# A nanobody against mannose-6-phosphate isomerase, swap by swap

The target is mannose-6-phosphate isomerase from Candidatus Peregrinibacteria.

Target sequence: MFPVLTNKAMKLRIEEAVAVLKEPWSPVEIGWFNDQVIRLALFRGEYHWHIHEREDEAFLVHNGKLTIQLRDRENIVLHAGEMGVVPKGTEHCPKCEKDTYVLMIEPATLQSEGDR

Starting nanobody, numbered sequentially along the chain: EVQLVESGGGLVQAGGSLRLFCAASGFPVDNFTTSWLRQAPGKRREWVALILPNGNTYYADSVKDRFTISRDNAKNTVSLQMNSLKPEDTAIYFCARHATVFFYDPDSFRDYWGQGTQVTVSS

Predicted complex (target, then binder):
């Protein structure tokens, strides 16, 4: 039976949430506020180059090391506890050499695979 | 068991209206983001509208001001009111529940889609 949960202020422990992730590049929602969503994902290897035409995207590394490759610009390298923002209209490609757990803070309308 | 069942599709003349319903079972609709997506033949599935757990709603530019997403928590349904329909709105419409790990319930860890309901808008 699926539990019936009411909408109220709740706490999530990120360490426990990451422990249940199995599939890389499969973001799940972990928080909702105003027009924003916090998504959590396991990053493994290199994603594809993509662009969000209308949305900025913030990345916060919980565990691991993330390199955000930017088209024609210096990469952003984020260690655990660090965050960076990719502005709208900036083509980028995340990559990592080891499994990396990342929070993304972004508008609810953002399509994770990119606009193109 | 988690289920989403769409209904309300059909044939309508351009300029007309339809109301789609998404009946959810196995989870409370107000704990998840629910979205409507559509897919026309030979085209990629595109996002149409979404409603967040907090009740805020958002729309794709192509349907803004014509479509309204709403939620009825007592009936555990999400609906899409579609007004001023155009032939370009012809598609199979799907409702989707977005995955979350917030509740630590394995049945929440994946997205779910319904079977879809066909909307056809004649010129």
């Amino acid at each position: 039976m699926f539990p019936v949960l009411t909408n109220k202020a709740m706490k999530l422990r990120i360490e426990e949430a990451v422990a249940v992730l199995k599939e890389p590049w499969s973001p799940v929602e972990i928080g909702w506020f105003n027009d924003q969503v916090i998504r959590l994902a396991l990053f493994r290897g290199e994603y594809h180059w993509h662009i969000h035409e209308r949305e900025d995207e913030a990345f916060l590394v919980h565990n691991g090391k993330l390199t955000i490759q930017l088209r024609d610009r210096e990469n952003i390298v984020l260690h655990a506890g660090e965050m960076g923002v990719v502005p709208k209209g900036t083509e980028h490609c995340p990559k990592c050499e080891k499994d990396t757990y990342v929070l993304m803070i972004e508008p609810a309308t953002l399509q994770s695979e990119g606009d193109r | 068991e988690v289920q989403l069942v769409e209904s309300g599709g059909g044939l309508v003349q351009a300029g007309g209206s339809l109301r789609l319903f998404c009946a959810a079972s196995g989870f409370p609709v107000d704990n998840f983001t629910t979205s409507w997506l559509r897919q026309a033949p030979g085209k990629r599935r595109e996002w149409v509208a979404l409603i967040l757990p907090n009740g805020n709603t958002y729309y794709a530019d192509s349907v803004k001001d014509r479509f309204t997403i709403s939620r009825d928590n007592a009936k555990n349904t999400v609906s899409l009111q579609m007004n001023s329909l155009k032939p370009e709105d012809t598609a199979i419409y799907f409702c989707a529940r977005h995955a979350t790990v917030f509740f630590y319930d394995p049945d929440s860890f994946r997205d779910y889609w319904g079977q879809g309901t066909q909307v056809t808008v004649s010129s």

Every structure and every change in binding described here is a prediction, and none has been measured.

## CDR3 and CDR2 around target Trp32

The first mutant carries p.Phe102Tyr in the binder's CDR3, and it scores above the starting design. Phenylalanine here rests against target Met10, Leu12 and Trp32, and tyrosine keeps the same neighbours. Either ring suits this nonpolar patch, and the contacts do not show what the added hydroxyl contributes. The mutant becomes the incumbent, the best design so far and the one on which further swaps are made.

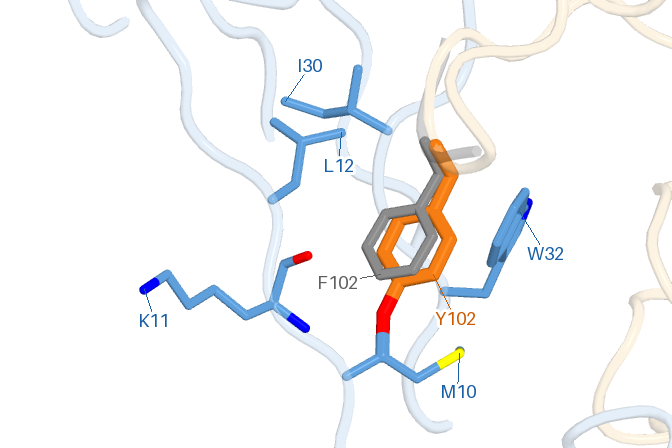
The p.Phe102Tyr swap, with the old side chain in gray, the new one in orange, and target residues including Met10, Leu12 and Trp32 in blue. Here and below, any dashes link polar atoms that lie close in one sampled model; the description keeps to bonds found in a majority of the models.

With p.Asn54Gln in CDR2, computed binding is essentially unchanged. Binder Asn54 forms a hydrogen bond to the backbone of target Asn34, whereas glutamine, one carbon longer, gives up that bond and only grazes target Trp32. The bond therefore seems to contribute little, perhaps because water can satisfy the same groups. The incumbent keeps Asn54.

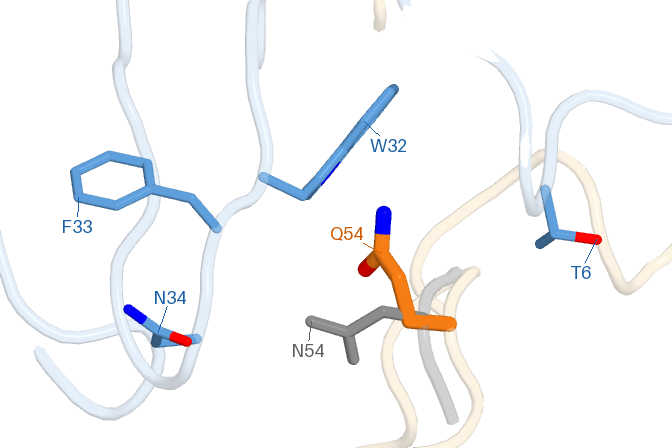
The p.Asn54Gln swap beside target Trp32, Phe33 and Asn34.

The next mutant pairs p.Pro53Leu in CDR2 with p.Phe109Arg in CDR3, and its predicted affinity is far lower. In the incumbent, Pro53 lies against target Trp32 and Phe109 against target Val20, both nonpolar contacts. The mutant cannot be placed reliably on the target, so its new contacts are unknown. A reshaped loop or a charge beside valine could each be costly, but this pair does not separate them. Neither swap is kept.

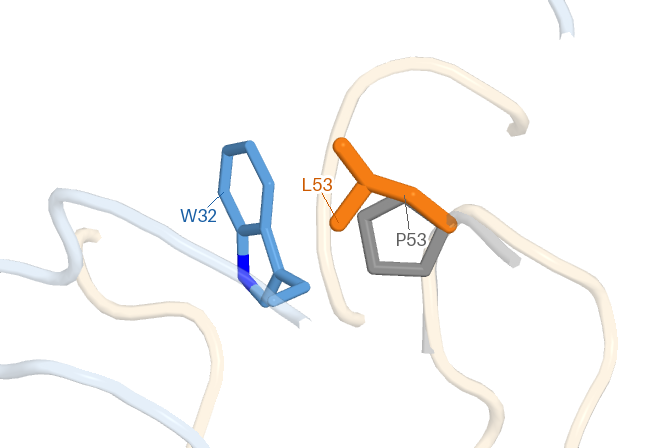
The p.Pro53Leu swap near target Trp32, with the mutant laid onto the incumbent's pose.

Combining p.Thr33Gln in CDR1 with p.Phe109Tyr in CDR3 has a negative predicted effect. Binder Thr33 hydrogen-bonds to target Glu29 and Trp32, while glutamine merely leans on Glu29. Binder His98 also loses its hydrogen bond and packing with that glutamate. Tyrosine at binder position 109 still meets target Val20. The disrupted polar network makes glutamine the likelier cause, although the swaps are not isolated, and both are dropped.

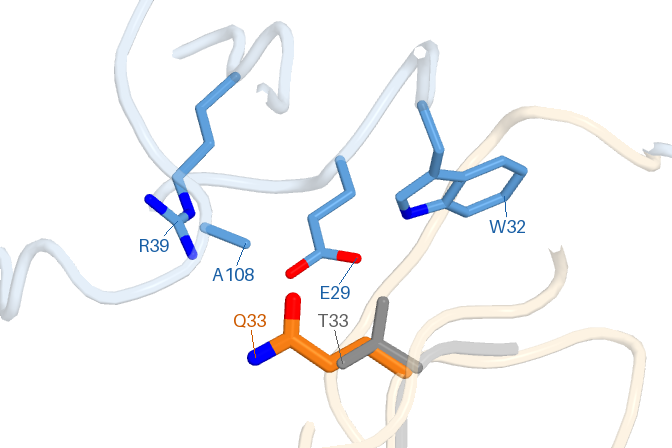
The p.Thr33Gln swap among target Glu29, Trp32, Arg39 and Ala108.

On its own, p.Pro53Phe in CDR2 scores below the incumbent. Proline sets its compact ring against target Trp32 and restricts the backbone of its own loop. Phenylalanine is also nonpolar, but it is much larger and leaves the backbone freer. The site may depend on proline's shape, though the mutant's placement is too uncertain to confirm this. The binder retains Pro53.

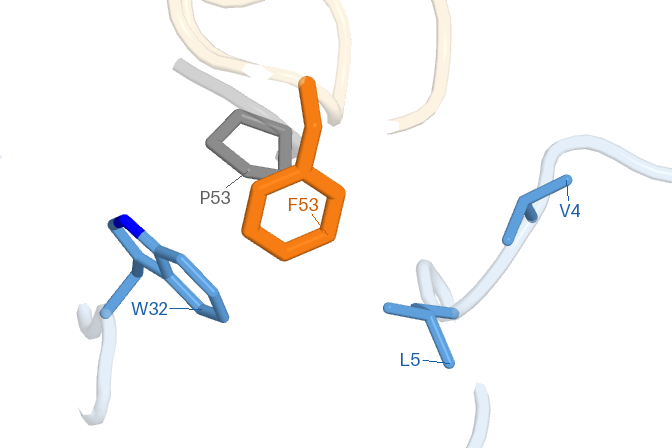
The p.Pro53Phe swap with target Val4, Leu5 and Trp32.

## CDR2 against the target loops at Asp35 and Thr109

Computed binding goes up with p.Tyr58Phe in CDR2. Both rings sit against target Asp35, Ala108 and Thr109, and in the mutant binder Leu52 also reaches target Val37. Binder Tyr58 hydrogen-bonds to the target backbone in the starting model, but shows only packing in the incumbent. A hydroxyl that loses water without finding a partner carries a cost, which may explain why removing it helps. This mutant, with Phe58 and Tyr102, is the new incumbent.

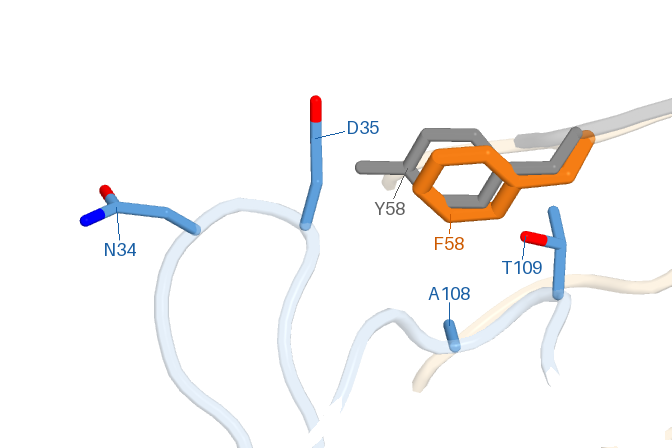
The p.Tyr58Phe swap beside target Asn34, Asp35, Ala108 and Thr109.

## CDR3 along the target strand and helix

For p.Thr100His in CDR3, predicted affinity is lower. Binder Thr100 hydrogen-bonds to the backbone of target Glu29 and touches both that residue and target Trp32. Histidine keeps only the tryptophan contact. Elsewhere, binder Val101 gains target Ile30, and binder Leu52 loses target Val37. Threonine's short reach probably puts its hydroxyl where the strand backbone can use it, a geometry the larger imidazole does not reproduce. The swap is set aside.

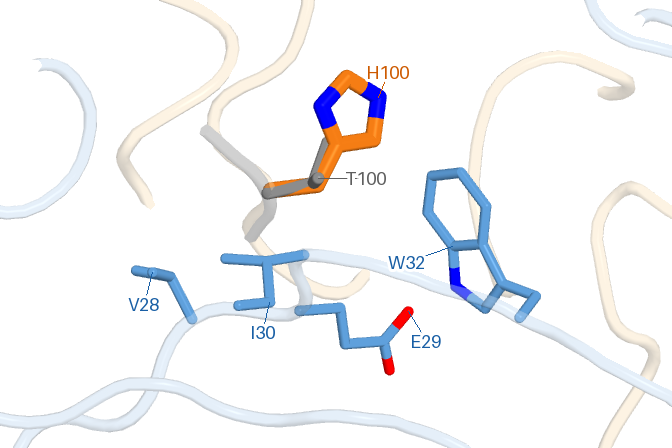
The p.Thr100His swap alongside target Val28, Glu29, Ile30 and Trp32.

The p.Phe109Leu mutant, also in CDR3, scores below the incumbent. Leucine still contacts Val20 on the target helix, and binder Val101 picks up target Ile30, so the contacts alone do not explain the drop. A broad, flat ring may cover the valine or support CDR3 better than a branched chain does. Phe109 stays in the binder.

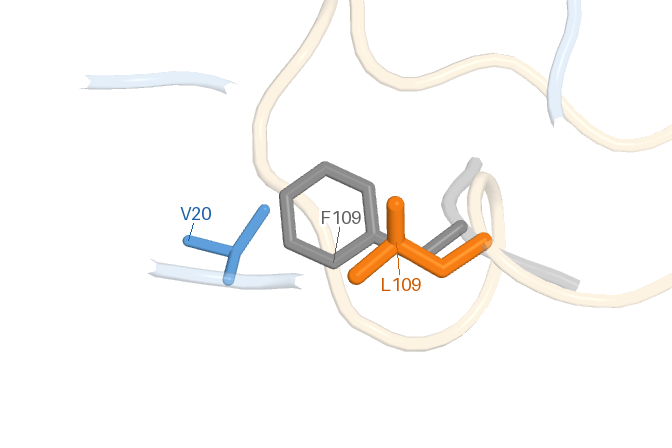
The p.Phe109Leu swap next to target Val20.

## CDR1 at the target's N-terminus

The predicted effect of p.Pro28Met in CDR1 is neutral. Proline lies against target Phe2, while methionine finds no lasting partner. Meanwhile, binder Asn31 gains a hydrogen bond to the backbone of target Leu5. The loss and gain may cancel, or both may matter little so near the end of the target chain. The incumbent is unchanged.

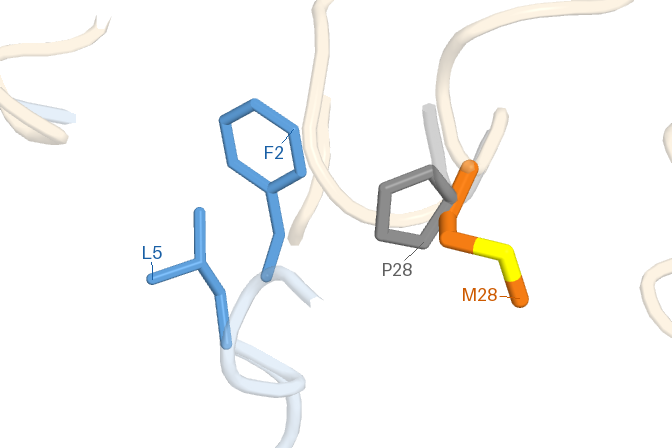
The p.Pro28Met swap with target Phe2 and Leu5.

## Around target Asp35, Glu29 and Val20

When p.Phe58Tyr in CDR2 is combined with p.His98Arg in CDR3, computed binding goes down. The restored tyrosine has the same partners as phenylalanine, target Asp35, Ala108 and Thr109. Histidine both hydrogen-bonds to and packs against target Glu29, but arginine hardly reaches it, and binder Pro28 loses target Phe2. Opposite charges do not guarantee a salt bridge, since the geometry must also fit. Tyrosine at binder position 58 has already scored below phenylalanine, so the arginine's share of the loss is unknown. Neither swap goes forward.

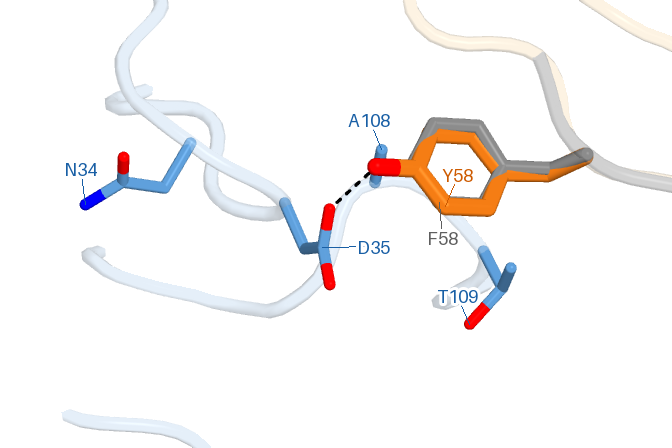
The p.Phe58Tyr swap among target Asn34, Asp35, Ala108 and Thr109.

Made alone, p.Phe109Arg in CDR3 scores far below the incumbent. Arginine still touches target Val20, but the nanobody shifts on the target, separating binder Pro28 from target Phe2 and binder Leu52 from target Val37. Valine offers nothing to compensate a charged group. Together with the leucine result, this suggests that losing the ring is costly and adding charge more so. It could also account for much of the earlier loss alongside p.Pro53Leu. The incumbent stands.

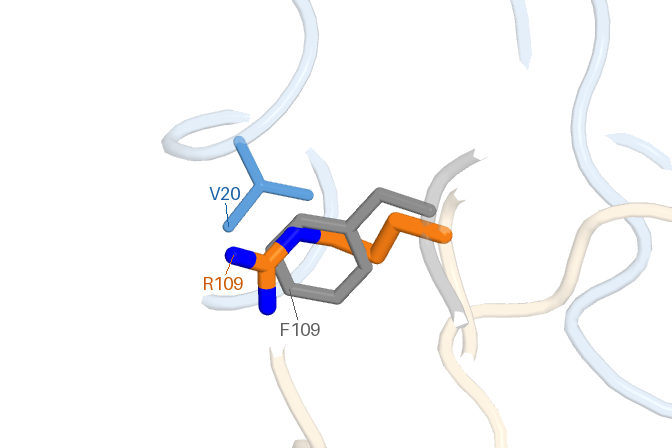
The p.Phe109Arg swap next to target Val20.

Predicted affinity is far lower with p.Thr33Ala in CDR1. Alanine has no hydroxyl, so the hydrogen bonds to target Glu29 and Trp32 give way to faint contact. Binder Tyr102 also loses target Trp32, and binder Leu52 loses target Val37. A threonine hydroxyl can donate to a carboxylate while accepting from an indole NH. Neither alanine nor the longer glutamine reproduces these bonds, suggesting that both the chemistry and the length matter. The binder keeps Thr33.

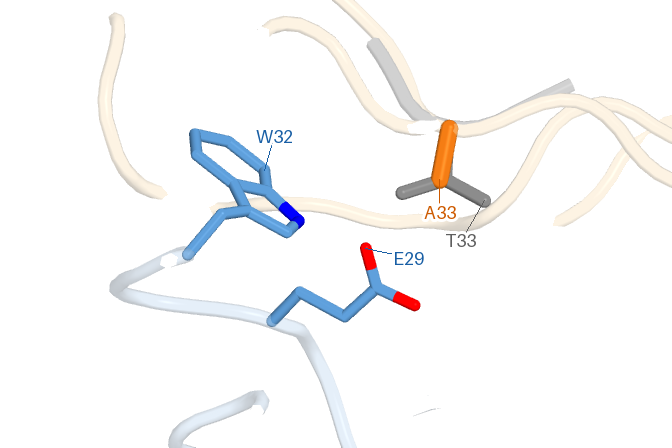
The p.Thr33Ala swap facing target Glu29 and Trp32.

## Around target Leu12 and Trp32

The p.Tyr104Gln mutant in CDR3 scores about level with the incumbent. Tyrosine lies against target Leu12 and Glu16 and hydrogen-bonds to the backbone of target Arg13. Glutamine only brushes target Leu12, Glu16, Ala17 and Val20. The contacts would suggest a loss, so they do not explain this result, and a residue that looks well connected may add little net binding energy in the prediction. The swap is not adopted.

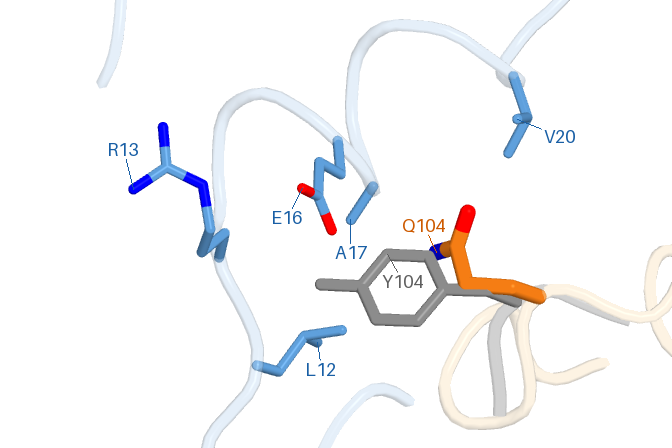
The p.Tyr104Gln swap near target Leu12, Arg13, Glu16, Ala17 and Val20.

Together, p.Leu52Ile in CDR2 and p.Tyr102Leu in CDR3 have a positive predicted effect. Binder position 52 trades target Val37 and Ala108 for target Trp32. Binder position 102 keeps target Leu12 and Trp32 and exchanges target Met10 for Ile30. Both new side chains are aliphatic and both meet the tryptophan, so a closer nonpolar fit around it is a plausible explanation, though neither swap can be credited alone. Both join Phe58 in the new incumbent.

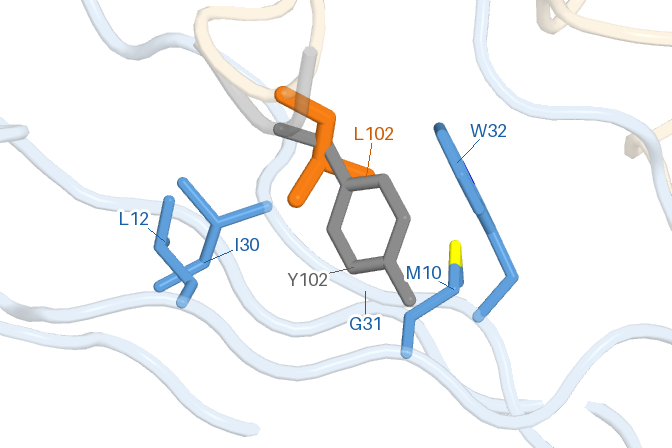
The p.Tyr102Leu swap among target Met10, Leu12, Ile30 and Trp32.

## CDR3 beside target Pro3 and Val20

With p.Phe103Ala in CDR3, computed binding goes down. The incumbent's ring rests on target Pro3, a common pairing of aromatic and proline surfaces, whereas alanine makes only glancing contact with target Phe2. Binder Val101 gains target Leu12 and Ile30, but this apparently does not replace the lost surface. The binder holds on to Phe103.

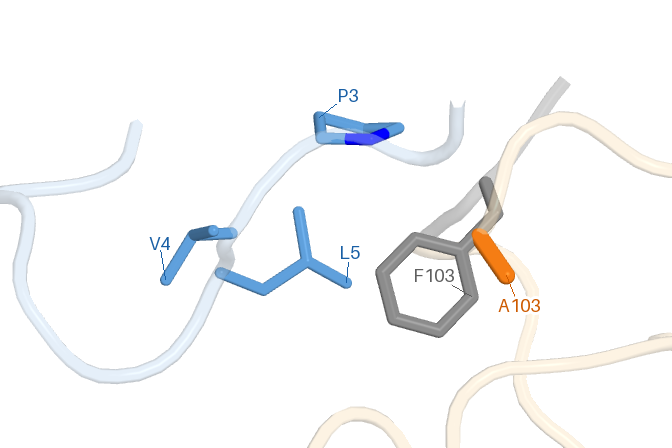
The p.Phe103Ala swap beside target Pro3, Val4 and Leu5.

The CDR3 swap p.Phe109Leu, now made on the incumbent with Ile52 and Leu102, again gives lower predicted affinity. Leucine maintains the contact with target Val20, while binder Val101 loses that valine and gains target Leu12 and Ile30. The same outcome in two backgrounds strengthens the inference that this position needs the ring's size or shape as well as its nonpolar character. The swap is discarded.

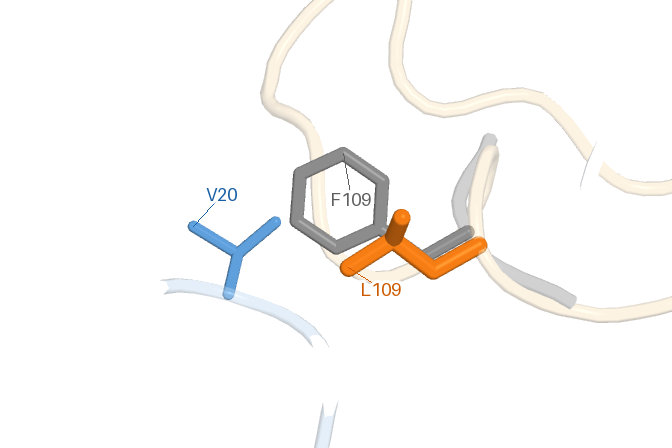
The p.Phe109Leu swap with target Val20.

## The whole interface

The best design overall is the mutant that introduces Ile52 and Leu102. It differs from the start by p.Leu52Ile, p.Tyr58Phe and p.Phe102Leu, and its predicted affinity is far higher. Confidence in its modelled interface is moderate.

Final sequence: EVQLVESGGGLVQAGGSLRLFCAASGFPVDNFTTSWLRQAPGKRREWVALIIPNGNTFYADSVKDRFTISRDNAKNTVSLQMNSLKPEDTAIYFCARHATVLFYDPDSFRDYWGQGTQVTVSS

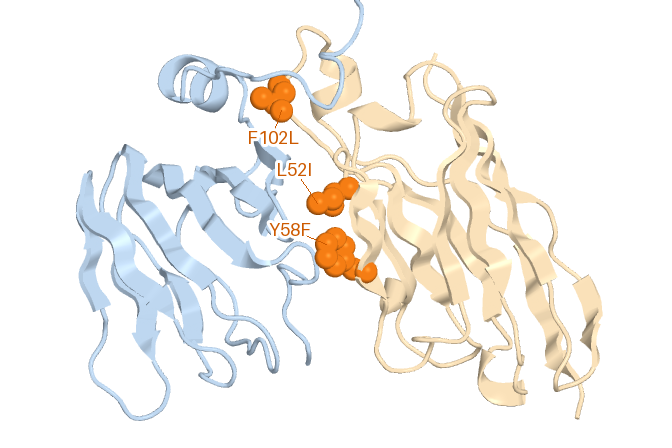
The final complex, with the target in pale blue, the binder in pale orange and the side chains that differ from the start as orange spheres.

The predictions favor a binder that meets target Glu29 and Trp32 with short polar side chains and surrounds them with nonpolar ones. Binder Thr33 bonds to both residues, and binder Thr100 to the glutamate's backbone. Binder His98 also bonds to that glutamate, although its importance is not tested alone. Around the target tryptophan, the preferred binder residues are Pro53 and the pair Ile52 and Leu102.

Further out, the predictions favor phenylalanine at binder position 58 against target Asp35, Ala108 and Thr109, at 103 against target Pro3, and at 109 against target Val20. Binder positions 28, 54 and 104 tolerate the swaps tried without benefiting from them. Other modelled contacts remain untested, including binder Ala99 and Val101 along the target strand and helix, and the salt bridge from binder Asp61 to target Arg54.

For predicted binding, the changes most to avoid are reducing binder Thr33 to alanine and placing arginine opposite target Val20. The predictions also disfavor bulkier residues at binder positions 53 and 100, and smaller ones in place of the rings at 103 and 109.